Biochemist: The target is a globin from Deinococcus, possibly just one domain of the protein, and the binder is a 75-residue minibinder.

The target sequence: MTLPLTHPDALFARLGDETLRRVLWAFYARAVQDDQLGPVFTRKLGPFPRGGWPLHIARLEGFWRAVTGGPSAYRGQPGPAHADLGIGAAHFDRWLTLWEETLREHLGPAEAQALLTLAGRMRVNLERHARPFPPPTQETP

The starting binder: NNEGMTLEQYPTRIKELIYDLVFMIKTYKRHKKITEKSGDPEELKNLKYMKEAIKEIYDDILEATEEYIEALEAQ

What is the site like?

Structural biologist: It is mostly helical. The target's Trp25, Pro54, Leu55 and Ala58 offer nonpolar surface, with Pro49, Arg50 and Gly51 in a nearby loop. The rest is charged: Asp17, Glu18 and Glu61 are acidic, and Arg21, Arg22, Arg59 and Arg65 are basic. The binder meets it with two helices. All structures and changes in binding here are computed, and none is measured.

Biochemist: With that design as the baseline, what do Phe23Met and His31Phe do?

Structural biologist: Predicted affinity falls. In the baseline's first helix, Phe23 rests on the target's Leu55, Ala58 and Arg59, and His31 hydrogen-bonds to its Arg21 and Glu61. Phenylalanine cannot make those bonds, which may matter, but the candidate cannot be placed reliably, and neither substitution is isolated.

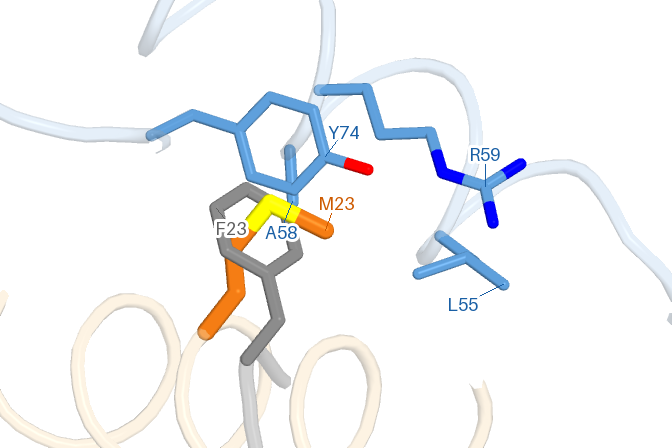
Phe23Met near the target's Leu55, Ala58 and Arg59, with the old side chain gray, the new one orange and target residues blue. In every panel, a dashed line is a polar contact in that particular model; the text counts only contacts that most of the models share.

Biochemist: And Tyr49Gln, in the second helix?

Structural biologist: It is predicted to be tolerated, with little change. Tyr49 lies against the target's Pro49 and Arg50, whereas glutamine only grazes Leu55, and the binder sits differently. The ring seems dispensable, although the new pose clouds the comparison.

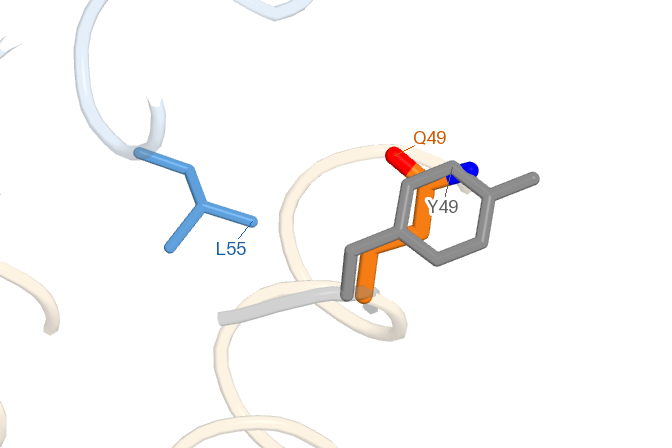
Tyr49Gln and the target's Leu55, with the old binder laid onto the new pose.

Biochemist: What about Arg30Lys with Glu56Arg?

Structural biologist: That candidate scores below the baseline. Lysine keeps the salt bridge to the target's Asp17 and stays near the like-charged Arg65, but loses arginine's packing against it. Binder position 56 hardly reaches the target's Gly51 either way. The lost packing could contribute, as could the charge reversal.

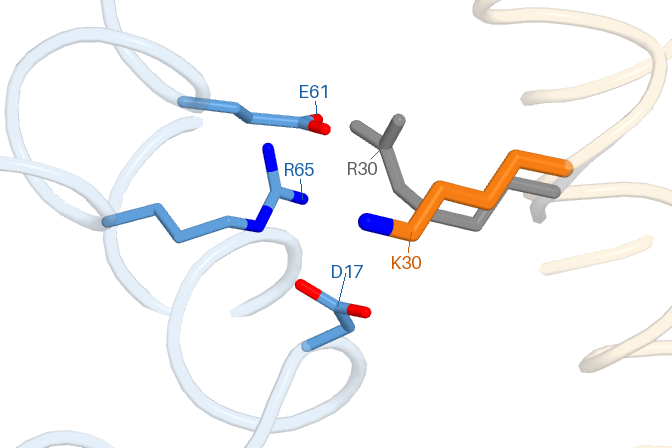
Arg30Lys beside the target's Asp17, Glu61 and Arg65.

Biochemist: How do Asn46Gln and Tyr49Ala fare?

Structural biologist: Predicted affinity rises sharply, and this becomes the baseline. Gln46, like the asparagine, lies on the target's Trp25, while Ala49 keeps Pro49 but gives up Arg50. Binder Glu52 loses its salt bridge to Arg50, and binder Asp40 is no longer near the like-charged Glu18. A longer amide and a smaller neighbor may let the helix settle better, but the credit belongs to the pair.

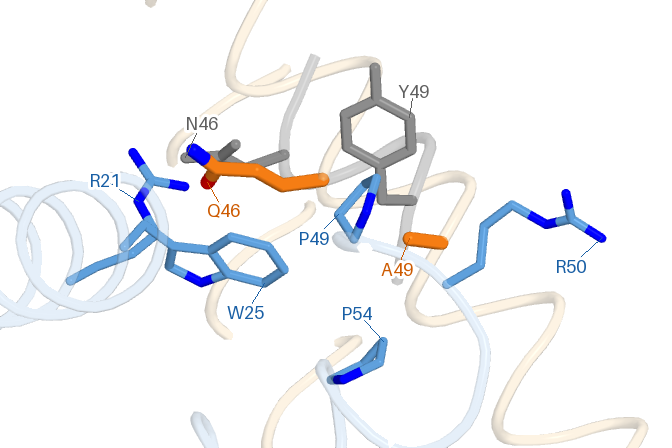
Asn46Gln and Tyr49Ala with the target's Trp25, Pro49 and Arg50.

Biochemist: What happens with Phe23Tyr and Ile34Asp?

Structural biologist: They are predicted to be damaging. The pose changes: Phe23 sits against the target's Ala58, Arg59 and Tyr74, but tyrosine lies by Asp17, Glu61 and Arg65, hydrogen-bonding to Glu61. Ile34 covers the target's Asp17 and Glu18, while aspartate finds no lasting partner, plausibly because those acids repel it.

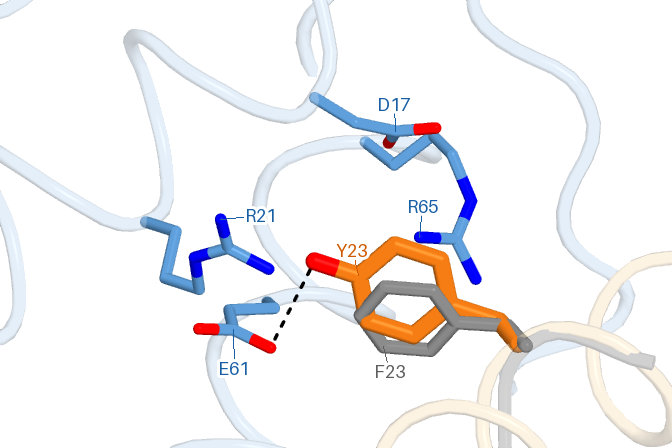
Phe23Tyr with the target's Asp17, Glu61 and Arg65, the old binder laid onto the new pose.

Biochemist: And Gln46Thr with Glu56Tyr?

Structural biologist: Predicted affinity is far lower. Thr46 still touches the target's Trp25, Tyr56 gains a hydrogen bond to Arg50, and binder Tyr19 reaches Arg75, though binder Arg30 stops leaning on Arg65. These contacts hardly explain so large a drop. Threonine's branched side chain may suit the helix poorly.

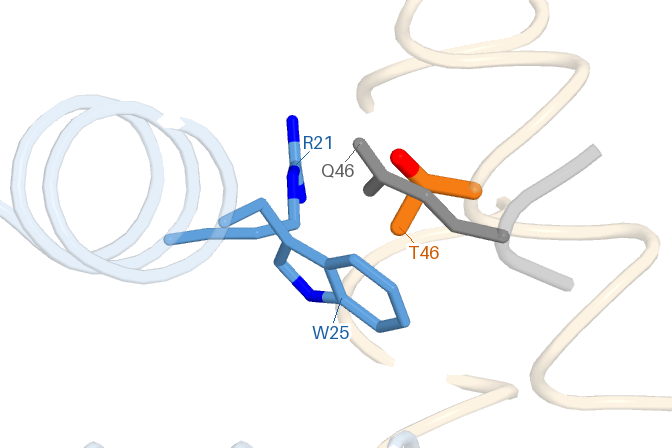
Gln46Thr near the target's Arg21 and Trp25.

Biochemist: Does Thr35Tyr change anything?

Structural biologist: Predicted affinity is about the same, so the baseline stays. Thr35, in the first helix, hydrogen-bonds to the target's Arg21, and tyrosine makes no consistent contact. That bond apparently adds little.

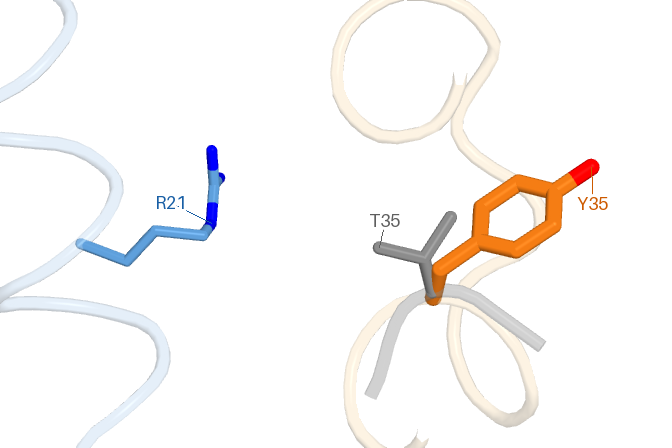
Thr35Tyr and the target's Arg21.

Biochemist: What of Asp20Glu with Glu43Arg?

Structural biologist: The pair scores far below the baseline. Glu20 retains aspartate's contact with the target's Leu55 and its salt bridge to Arg59. In the second helix, Glu43 pairs with the target's Arg21, whereas arginine pairs with Glu18 but brings positive charge close to Arg21 and Arg22. That repulsion is the likelier cause, though binder Arg30 also loses its packing on Arg65.

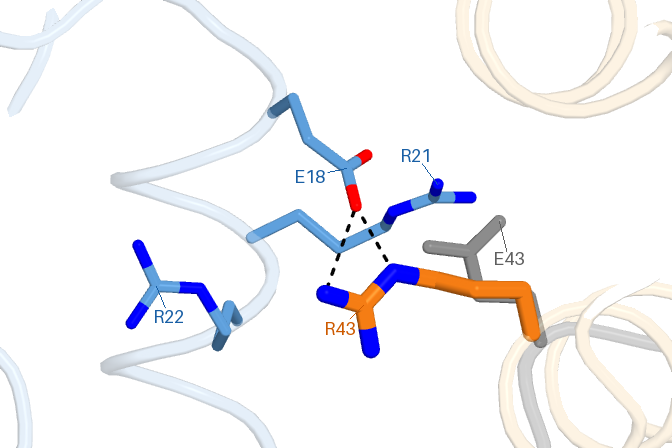
Glu43Arg among the target's Glu18, Arg21 and Arg22.

Biochemist: How about Asp20His and Ile34Ala?

Structural biologist: Together they are predicted to be severely damaging, and no trustworthy pose emerges. Histidine removes the charge that pairs with the target's Arg59, and alanine removes most of the side chain covering Asp17 and Glu18. Either loss could be responsible.

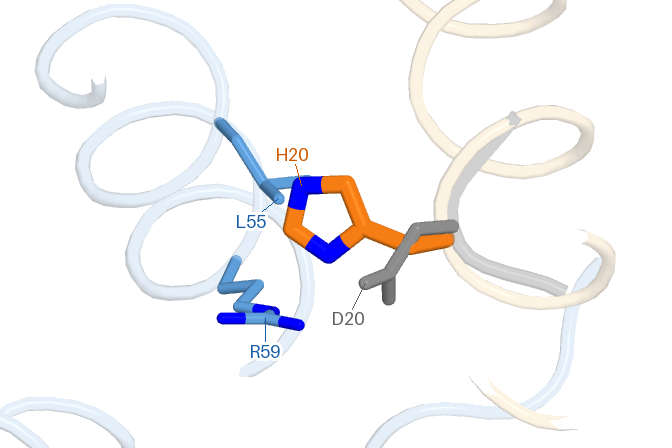
Asp20His by the target's Leu55 and Arg59, with the candidate laid onto the baseline's pose.

Biochemist: What do Phe23Leu and Glu56His give?

Structural biologist: Higher predicted affinity, and both are carried forward. Leu23 keeps phenylalanine's contacts with the target's Ala58 and Arg59 but not Tyr74. The binder's His56 has no stable partner, and its Glu52 regains the salt bridge to Arg50. A compact hydrophobe may fit better against alanine and arginine's aliphatic stem, but an indirect effect from position 56 remains possible.

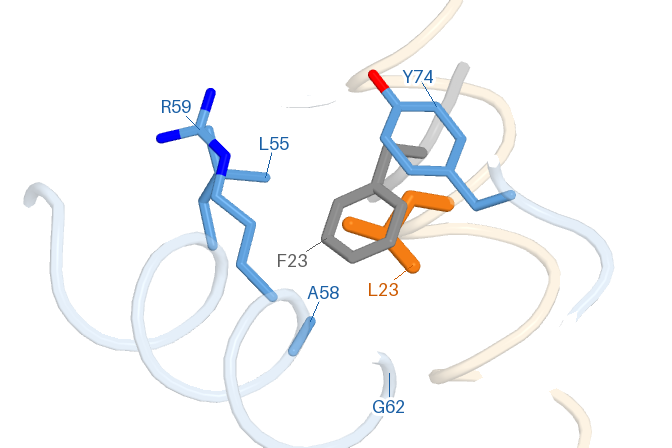
Phe23Leu with the target's Leu55, Ala58, Arg59 and Tyr74.

Biochemist: And Ile34Gln alone?

Structural biologist: Predicted affinity rises, making this the new baseline. Isoleucine lies on the target's Asp17 and Glu18, while glutamine lies along Glu18 and Arg21 and hydrogen-bonds to Arg21. A neutral amide probably suits this mixture of charges better than a hydrocarbon. Binder Ala49 also gains contact with Arg50. The gain comes despite binder His31 losing its bond to Glu61 and its backbone bond to Arg21, and Thr35 losing its bond to Arg21.

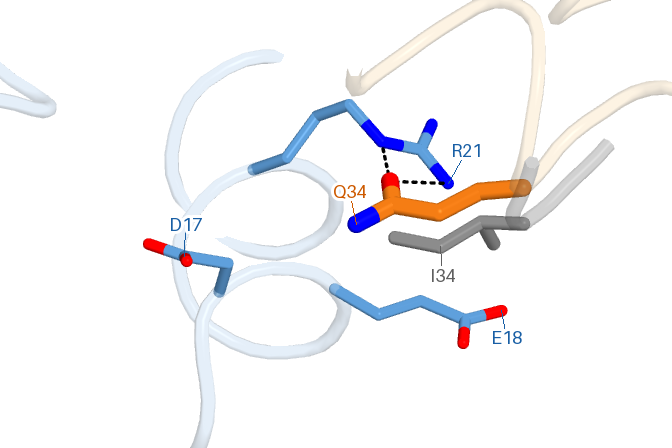
Ile34Gln beside the target's Asp17, Glu18 and Arg21.

Biochemist: What about Met24Lys with Gln34Arg?

Structural biologist: Predicted affinity falls steeply, and the binder's placement becomes uncertain. Met24, in the first helix, covers the target's Pro54 and Leu55. In that pose, lysine would put a charge on nonpolar surface, and Arg34 would face the target's Arg21. Both look unfavorable, but their effects cannot be separated.

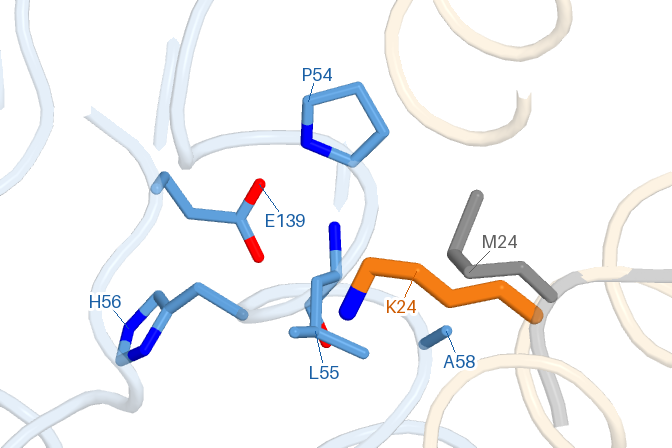
Met24Lys near the target's Pro54, Leu55 and Ala58, with the candidate laid onto the baseline's pose.

Biochemist: And Asp20Glu with Met24Thr?

Structural biologist: This candidate scores below the baseline. Glu20 preserves the Leu55 contact and Arg59 salt bridge, while Thr24 loses the target's Pro54 and only brushes Leu55. Binder His31 switches its hydrogen bond from Arg21 to Glu61. Reduced nonpolar coverage is the simplest reading, though Glu20 may share the blame.

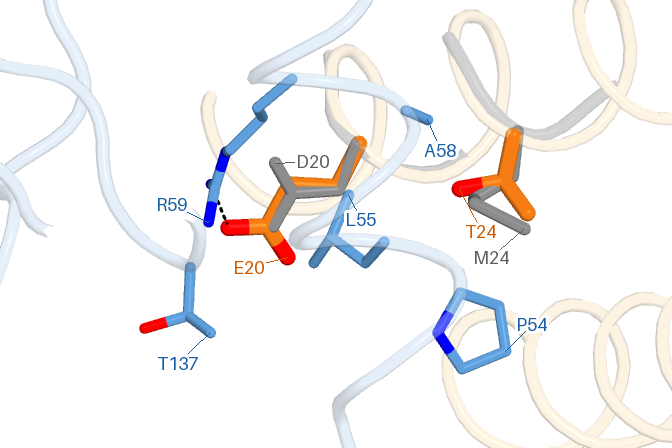
Asp20Glu and Met24Thr with the target's Pro54, Leu55 and Arg59.

Biochemist: How do Gln34Leu and Met50Val compare?

Structural biologist: Their predicted affinity is lower. Leu34 returns to the target's Asp17 and Glu18, as isoleucine did, without glutamine's bond to Arg21. In the second helix, Met50 presses on the target's Pro54, which the shorter valine scarcely reaches. Binder His31 and Thr35 recover hydrogen bonds, apparently without compensating.

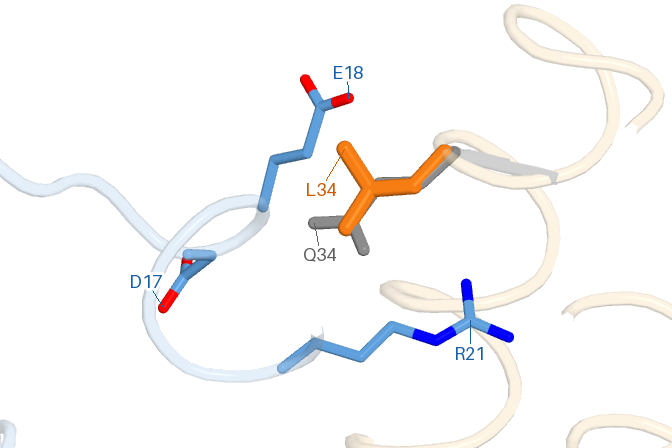
Gln34Leu beside the target's Asp17, Glu18 and Arg21.

Biochemist: What comes of Leu23Glu and Glu52Asp?

Structural biologist: They are predicted to be damaging. Glu23 makes only glancing contact with the target's Ala58 and Gly62, and forms no salt bridge with Arg59, where leucine packs. Asp52, presumably too short, loses the salt bridge to Arg50, and binder Ala49 leaves that arginine too.

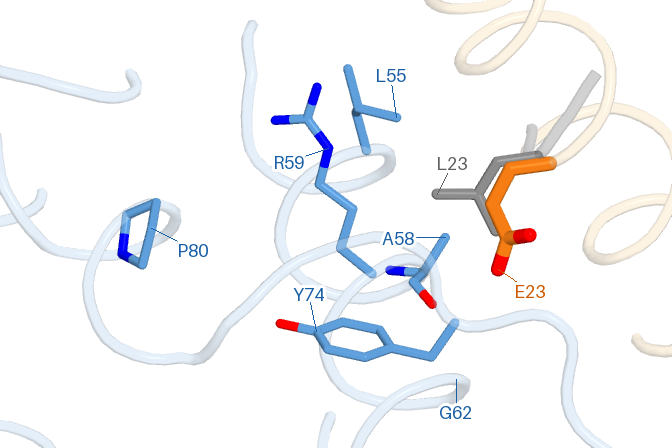
Leu23Glu near the target's Ala58, Arg59 and Gly62.

Biochemist: And Met24Glu by itself?

Structural biologist: Predicted affinity falls. Glutamate keeps the target's Pro54 but loses Leu55, and the pose shifts. Binder Gln34 and Ala49 lose their packing on Arg21 and Arg50 respectively, although His31 and Thr35 regain hydrogen bonds. Together with the lysine and threonine candidates, this suggests that position 24 needs a long, nonpolar side chain.

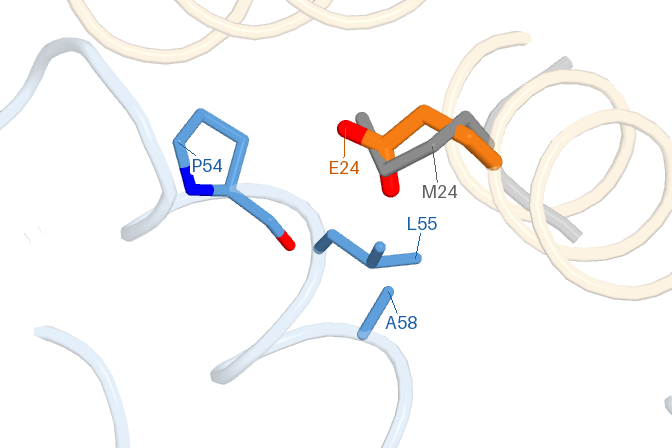
Met24Glu with the target's Pro54, Leu55 and Ala58.

Biochemist: Which design is best overall?

Structural biologist: The one carrying Phe23Leu, Ile34Gln, Asn46Gln, Tyr49Ala and Glu56His. Its predicted affinity is far higher than the starting binder's, and its interface is modelled with confidence.

Its sequence: NNEGMTLEQYPTRIKELIYDLVLMIKTYKRHKKQTEKSGDPEELKQLKAMKEAIKHIYDDILEATEEYIEALEAQ

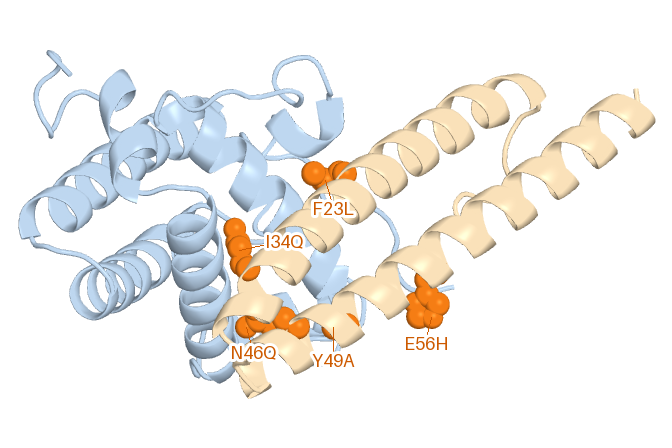
The whole final complex, with the target pale blue, the binder pale orange and the side chains that differ from the start as orange spheres.

Biochemist: So what does this target want from a binder?

Structural biologist: The predictions favor a nonpolar center, with binder Leu23, Met24, Thr27, Met50 and Ala53 covering the target's Pro54, Leu55, Ala58 and the stem of Arg59. Around it they favor matched charges: binder Asp20 with Arg59, Glu43 with Arg21 and Arg22, Glu52 with Arg50, and Arg30 with Asp17 and Glu61. Neutral polar side chains, His31 and Gln34, suit the target's Arg21, while Gln46 on Trp25 works well alongside a small Ala49 against the loop.

They disfavor charged or short polar residues in the center, positive charge facing the target's arginines, and shortening the side chains that reach Pro54 and Arg50. Only the gain from Gln34 and the loss from Glu24 are traced to single substitutions, so the other preferences are less certain.